# An antibody Fv against a LexA repressor DNA-binding domain-containing protein from Chitinophagaceae

Target sequence: MLGQEWLARFYETIAEDPRISVTHISVYLAIVYEVSRTGHDGAVDVDRQNIMRLAKVNSPTTYNRSLHALRVFGYIEYVPSPGRGKSIVRLRKM

Starting Fv, numbered sequentially along each chain: VH: QVQLVQSGAEVRKPGASTKVSCKASGYTFTSYHMHWVRQAPGQGLEWMGIINPKYGATTYAQKLQGRVTMTRDTSTSTVYMELSSLRSEDTAVYYCARSENDPRRKHFYIDYWGQGTLVTVSS VL: QSVLTQPSSVSGTPGQRVTISCSGSSSNIEAVGANWYQQLPGTAPKLLIYGNNKRASGVPDRFSGSKSGTSASLAISGLQSEDEADYYCAAWDRDLAVAVFGGGTKLTVL

Here is the predicted structure of the unmutated complex.
């Protein structure tokens, strides 16, 4: 799933985006890791605490703000899971 | 030529809602973000939020979270801003304004503004 | 108060050069860049400068911008009476994920 083509797109796009900080990249890469490990069709049911741990983000406010920015700028999609309170996250093709 | 044409002035009572429209033309609607910015009489510019019209994703100013909703209709290239539970301090001119969404440009800024919509909240 | 700090007013005489300062932070002006808008009375703001120092289409070259660290500056040379307006600096703040504006500077041409 992660290969040289993906890495090239990453550096050409999100890593070069001035609106994206190291915190956004850390959250994004944690999501990429979970998608690559467990997801179908580039999507995964993410656990907030697990992504925060992987991203080394301790503040829920910082985490939520990072997710909203990643959504608005088109790097991820997510829809709340019905009945469980978990979110499904899909990576957008860059 | 880029145009952002907004709906007409409104008068509302406190506690009501207002919904302002912004119709875009002259460019690919889904390739640019849309901001809403307001300006109370005699005051500066206050950012309200941003919508990505391709996906409908939004982020709002914390002060307005829970009272503002931004939506769009891609078939008519129109963005909407709805503000609920209006107060007298919400009296302002409301602007839609677009920005580039291509990170390869390495800049992020508002380049075109709508003409503004005066919303007056009075009892 | 405004996240970006501008003087409330500046003045000059025709032909003079005036500057308007804007103080921001590492997460906005320094990281993403500064932009400048002109607002004539009764009108919507208009883009003057983007990317710190780039003029928008149709903006005369007597308008110029610069950035140093977390601060930005707009300079207007050859001041003209029609330059009398409000001027706003602006930036995206990448940490807060919001656009931020200065409080505006009223330019009076004497």
């Amino acid at each position: 799933m992660l290969g040289q083509e993906w890495l090239a797109r990453f550096y050409e796009t999100i890593a070069e985006d001035p609106r994206i900080s190291v915190t956004h990249i850390s959250v994004y890469l944690a999501i990429v890791y979970e998608v690559s490990r467990t997801g179908h069709d580039g999507a995964v049911d993410v656990d907030r605490q697990n992504i925060m741990r992987l991203a080394k983000v301790n503040s829920p406010t910082t985490y939520n703000r990072s997710l909203h920015a990643l959504r608005v700028f088109g790097y991820i999609e997510y829809v709340p899971s019905p009945g469980r309170g978990k979110s499904i996250v899909r990576l957008r093709k860059m | 030529q880029v145009q952002l044409v907004q709906s007409g002035a409104e008068v509302r009572k406190p506690g009501a809602s207002t919904k302002v429209s912004c119709k875009a033309s002259g460019y690919t609607f889904t390739s640019y973000h849309m901001h809403w910015v307001r300006q109370a009489p005699g005051q500066g510019l206050e950012w309200m939020g941003i919508i990505n019209p391709k996906y409908g994703a939004t982020t709002y100013a914390q002060k307005l979270q829970g009272r503002v909703t931004m939506t769009r209709d891609t078939s008519t290239s129109t963005v909407y801003m709805e503000l609920s539970s209006l107060r007298s301090e919400d009296t302002a001119v409301y602007y839609c304004a677009r920005s580039e969404n291509d990170p390869r440009r390495k800049h992020f800024y508002i380049d075109y503004w709508g003409q503004g919509t005066l919303v007056t909240v009075s009892s | 108060q405004s996240v970006l700090t501008q003087p409330s007013s500046v003045s000059g005489t025709p032909g003079q050069r005036v500057t308007i300062s804007c103080s921001g932070s590492s997460s906005n002006i320094e990281a993403v860049g500064a932009n400048w808008y002109q607002q004539l009375p009764g009108t919507a703001p208009k883009l003057l400068i983007y990317g710190n120092n780039k003029r928008a289409s149709g903006v005369p070259d007597r308008f110029s911008g610069s950035k140093s660290g977390t601060s930005a500056s707009l300079a207007i040379s050859g001041l003209q009476s029609e330059d009398e307006a409000d001027y706003y600096c602006a930036a995206w703040d990448r940490d807060l994920a919001v656009a931020v504006f200065g409080g505006g500077t009223k330019l009076t041409v004497l």

All structures and binding outcomes here were computed, and none was checked by experiment.

## Heavy H33Q and N101V

With heavy H33Q in CDR-H1 and N101V in CDR-H3, predicted affinity dropped sharply below that of the starting design, the initial baseline. Glutamine kept the histidine's hydrogen bond to the backbone of target V72 and its packing on F73, but no longer packed on V72. Valine's nonpolar side chain could not reproduce the asparagine's hydrogen bond to target R19. Either mutation, or both, may have been responsible.

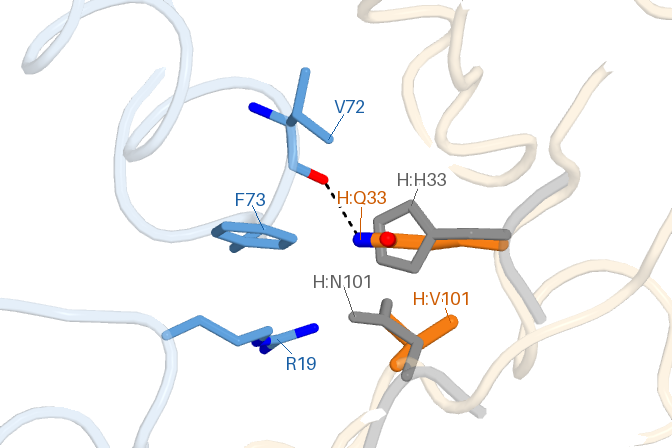
Heavy H33Q and N101V near target R19, V72 and F73, with old side chains in gray, new ones in orange and target residues in blue. The close-ups each come from a single predicted structure, whose polar contacts are dashed; the text goes by what most predictions agree on, which may be fewer bonds.

## Light L96M

The predicted effect of light L96M on binding was roughly neutral. In CDR-L3, leucine had only grazed target R65, whereas the longer methionine packed against it. Heavy N101 meanwhile lost its hydrogen bond to target R19, perhaps offsetting the gain. The baseline stayed.

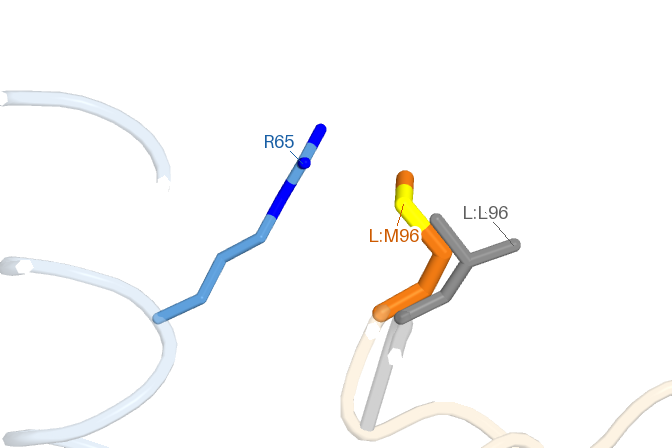
Light L96M beside target R65.

## Heavy Y55V and T59S

Under heavy Y55V and T59S, both in CDR-H2, modelled affinity hardly moved. Tyrosine had packed on target G74 and R92 and hydrogen-bonded to R92, while valine made no lasting contact. Serine, like threonine, merely skimmed the target. The tyrosine's contacts therefore seemed dispensable in this variant, but neither mutation was kept.

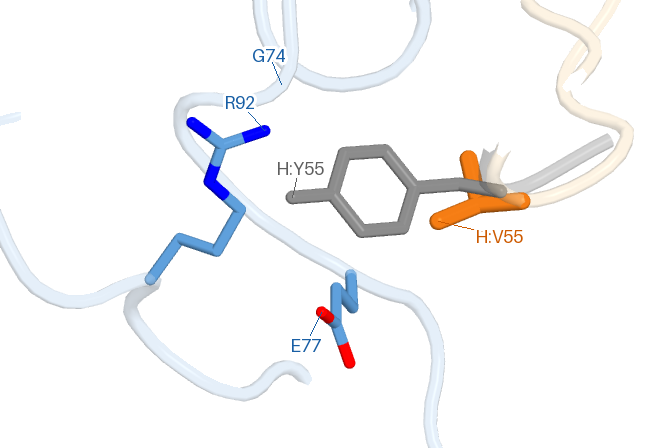
Heavy Y55V with target G74, E77 and R92.

## Heavy F108Y

Heavy F108Y was expected to strengthen the complex, and it became the baseline. This CDR-H3 ring continued to pack on target R19 but left F73. Nearby, heavy N101 gained a hydrogen bond to the backbone of target F73 and heavy P103 packed on target T13, although heavy K106 lost its salt bridge with target E16. The added hydroxyl made no hydrogen bond to the target, so it may have helped indirectly, by repositioning the loop.

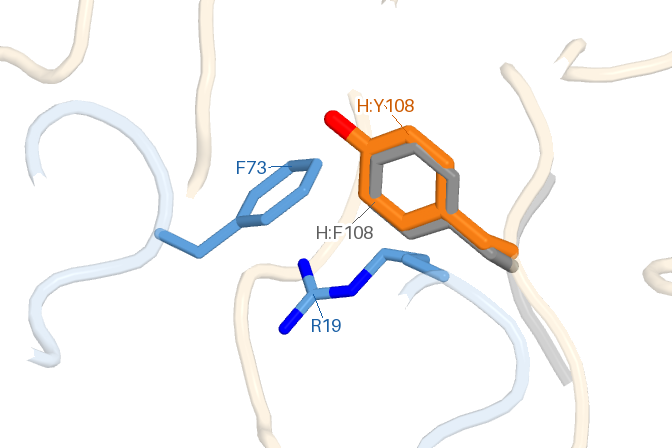
Heavy F108Y with target R19 and F73.

## Heavy P103A and R104K

In the presence of heavy P103A and R104K, predicted binding appeared largely unaffected. Proline had packed on target T13 and shared a backbone hydrogen bond with D17; alanine simply packed on D17. Lysine preserved the arginine's charge but loosened its contact with target T13. This stretch of CDR-H3 tolerated the pair, and the baseline was retained.

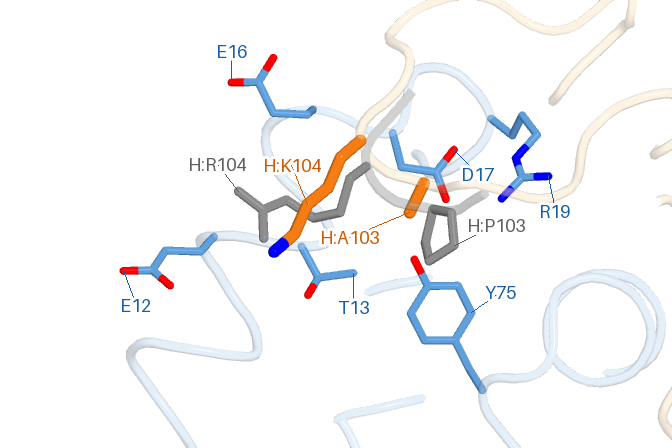
Heavy P103A and R104K with target residues including T13, E16 and D17.

## Heavy H33S and K106I

When the binder carried heavy H33S and K106I, its predicted affinity fell steeply, and the variant was set aside. It could not be placed reliably on the target, so its contacts were unknown. Serine removed the ring that had rested on target V72 and F73, while isoleucine removed a charge near target E16. Their separate contributions could not be determined.

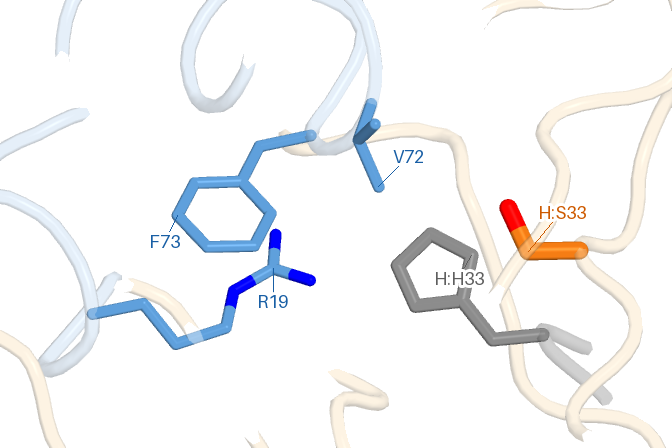
Heavy H33S with target R19, V72 and F73.

## Heavy K106A

For heavy K106A, the affinity prediction went down, leaving the baseline in place. Lysine and alanine both lay at the fringe of target E16 and P18, so direct contacts explained little. Heavy Y108 gained packing on target F73, while heavy N101 lost its hydrogen bond to that residue's backbone. Lysine may have supported the loop's arrangement or offered a loose attraction to acidic target E16.

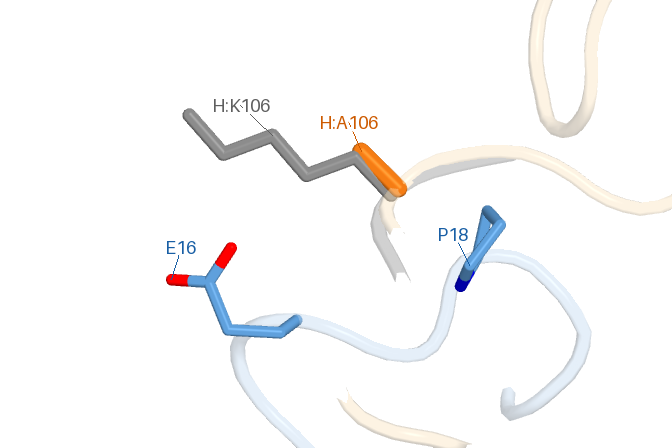
Heavy K106A near target E16 and P18.

## Heavy P103R and light L96F

The computed effect of heavy P103R with light L96F was positive, and both entered the baseline. In place of proline's contacts with target T13 and D17, arginine hydrogen-bonded to the backbones of target G74 and K93 and packed on Y75. Its long side chain and guanidinium group are well suited to reaching backbone carbonyls. Phenylalanine packed on target R65, which leucine had scarcely reached. Neither mutation was tested alone, so the credit belonged to the pair.

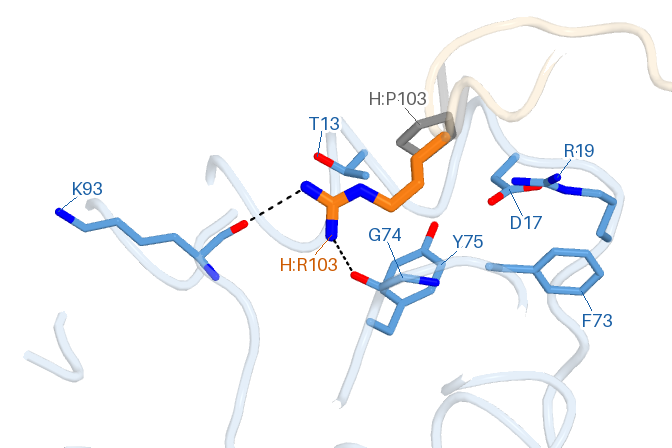
Heavy P103R with target residues including T13, D17, G74, Y75 and K93.

## Heavy A57R

Under heavy A57R, modelled affinity moved far downward, and alanine was retained. This small CDR-H2 residue had fitted against target R71 and V72. Arginine packed on target Y78 instead and brought a positive charge close to R71. Heavy H33 and N52 both lost their hydrogen bonds to the backbone of target V72, and H33 also left target F73. Bulk and charge repulsion probably disturbed this patch more than new contacts elsewhere could compensate.

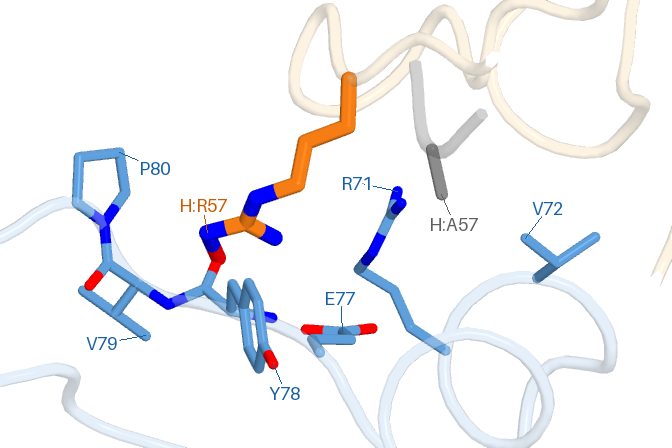
Heavy A57R with target residues including R71, V72 and Y78.

## Heavy R104L

Heavy R104L was expected to weaken the complex and was not adopted. In this baseline, arginine both packed on target T13 and hydrogen-bonded to it; leucine kept only the packing. Given the earlier tolerance of lysine in a paired variant, the site seemed to favor a long, positively charged side chain, in keeping with the nearby acidic target residues E12 and E16.

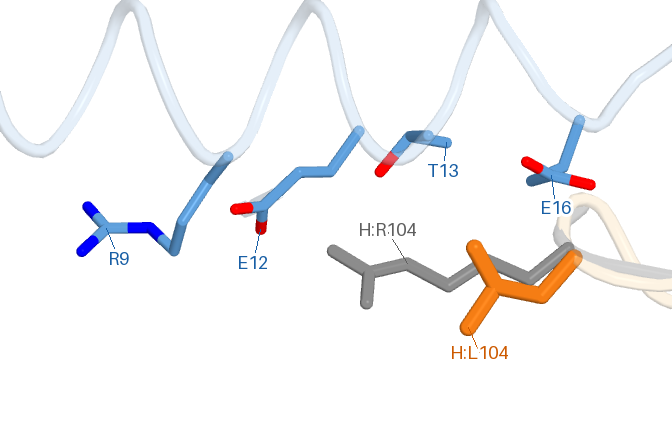
Heavy R104L with target R9, E12, T13 and E16.

## Light D95M

In the presence of light D95M, predicted binding appeared diminished, so aspartate stayed. It had made only glancing contact with target S21 and R65, and methionine merely brushed R65. Light R94 gained a hydrogen bond to the backbone of target P18, but heavy N101 lost its bond to the backbone of target F73. That loss, or the removal of a negative charge near target R65, may have accounted for the decline.

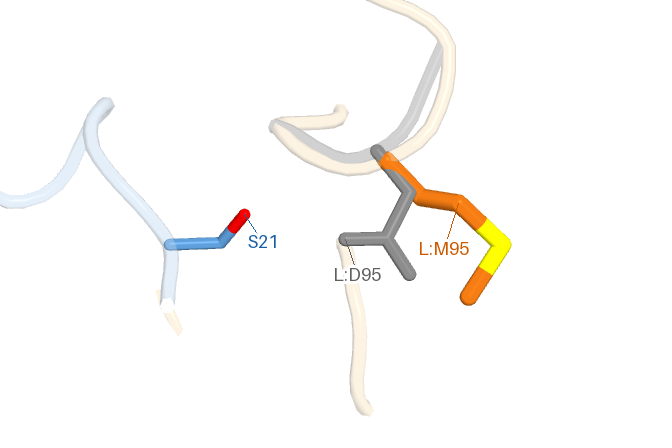
Light D95M near target S21.

## Heavy Y108F

When the binder carried the reversion heavy Y108F, its predicted affinity fell, and tyrosine remained in the baseline. Phenylalanine regained packing on target F73, but heavy N101 lost its hydrogen bonds to target R19 and the F73 backbone, and heavy H33 stopped packing on target V72. This supported the inference that tyrosine helped its neighbors engage the target.

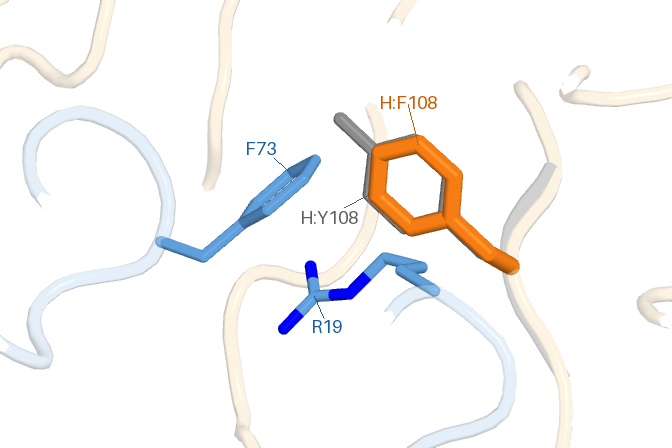
Heavy Y108F with target R19 and F73.

## Heavy N101Y

For heavy N101Y, the affinity prediction dropped sharply, and the baseline stood. Asparagine had hydrogen-bonded to target R19 and the F73 backbone while packing on F73. The variant yielded no dependable bound structure, but tyrosine was plausibly too large for a space that a compact amide had filled.

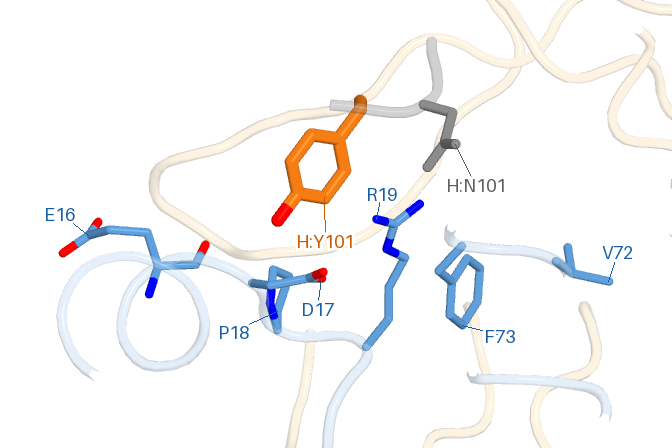
Heavy N101Y, laid onto the earlier design's pose, with target residues including R19, V72 and F73.

## Light A97D

The predicted effect of light A97D on binding was positive, and the variant became the baseline. Alanine in CDR-L3 had hardly reached target A69. Aspartate hydrogen-bonded to target H24 and packed on R65 and A69, its carboxylate probably suiting this basic neighborhood. Light R94 also gained a hydrogen bond to the backbone of target P18, while light F96 ceased to pack on target R65.

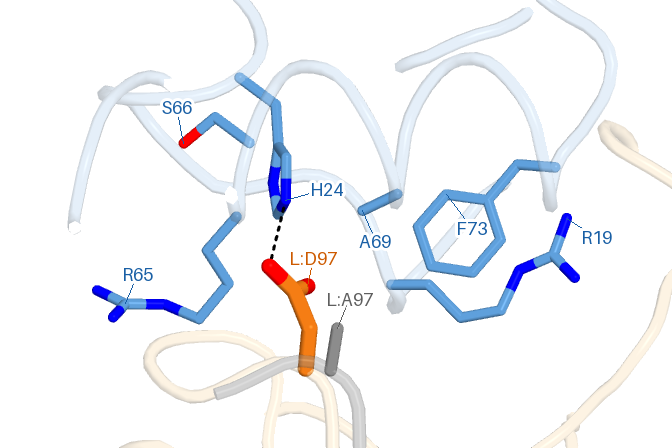
Light A97D with target residues including H24, R65 and A69.

## Heavy H33V and R103T

Under heavy H33V and R103T, modelled affinity moved downward, and neither was kept. Valine lost the histidine's hydrogen bond and close packing at target V72 and F73. Threonine still packed on target Y75 but lacked arginine's bonds to the G74 and K93 backbones. Heavy Y55 also shifted from target R92 to E77. Both mutations removed backbone hydrogen bonds, so either could have contributed.

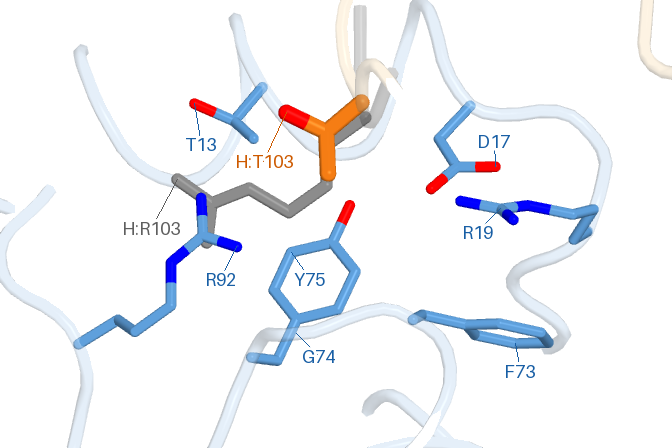
Heavy R103T with target residues including F73, G74 and Y75.

## Heavy D102G

Heavy D102G was expected to leave the strength of the complex about unchanged, and it was not carried forward. Aspartate had been marginal to target R19, whereas glycine hydrogen-bonded to it through its own backbone. Heavy N101 lost its bond to target R19 and its packing on F73, so the changes may have cancelled.

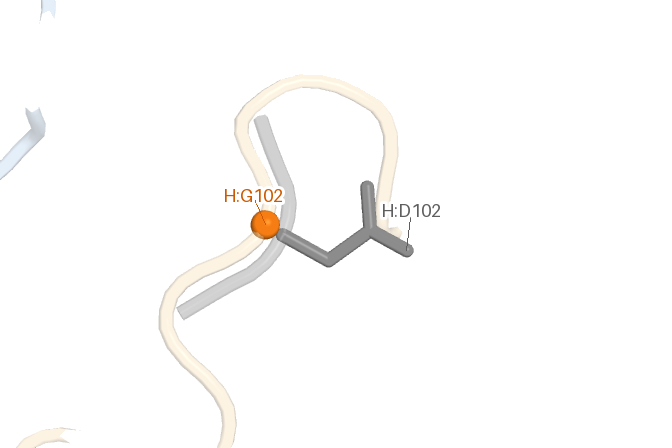
Heavy D102G, with no target residue close enough to be drawn.

## The final design

The best design combined heavy P103R and F108Y with light L96F and A97D. It was predicted to bind far better than the starting Fv, with a confidently modelled interface.

Final sequence: VH: QVQLVQSGAEVRKPGASTKVSCKASGYTFTSYHMHWVRQAPGQGLEWMGIINPKYGATTYAQKLQGRVTMTRDTSTSTVYMELSSLRSEDTAVYYCARSENDRRRKHYYIDYWGQGTLVTVSS VL: QSVLTQPSSVSGTPGQRVTISCSGSSSNIEAVGANWYQQLPGTAPKLLIYGNNKRASGVPDRFSGSKSGTSASLAISGLQSEDEADYYCAAWDRDFDVAVFGGGTKLTVL

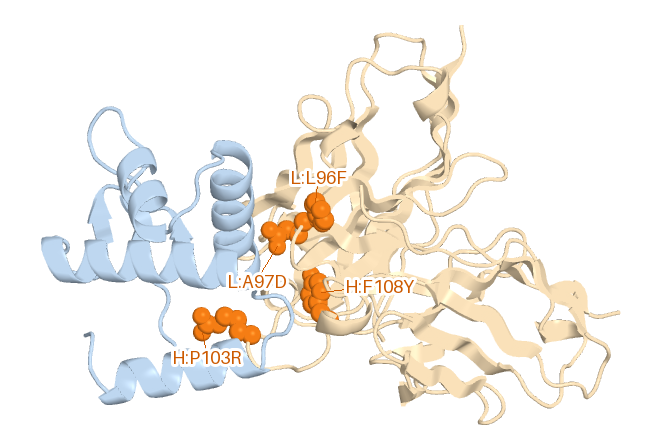
The final complex, with the target in pale blue, the binder in pale orange and side chains that differ from the start as orange spheres.

## What the target wants from a binder

The predictions favored a close fit around target V72 and F73, with small polar groups bonding to their backbone. Heavy H33, N52 and N101 supplied those groups, while heavy I50 and A57 packed on V72. Every variant that replaced heavy H33 fared worse, though each carried a second mutation. Target R19 was covered by the aromatic rings of light W92 and heavy Y108, where tyrosine was preferred to phenylalanine.

Around this center, the predictions favored an acidic residue at light 97, facing target H24 and R65, and a long basic residue at heavy 104, facing target T13. Arginine at heavy 103 reached the backbones of target G74 and K93, although its benefit was seen only together with light L96F. Heavy 55, 59 and 102 appeared more permissive.

The changes to avoid were a bulky positive residue at heavy 57 beside target R71, a large ring at heavy 101, and nonpolar replacements for heavy R104, heavy K106 or light D95. The last two residues mattered in the predictions even though they had little direct contact with the target when tested.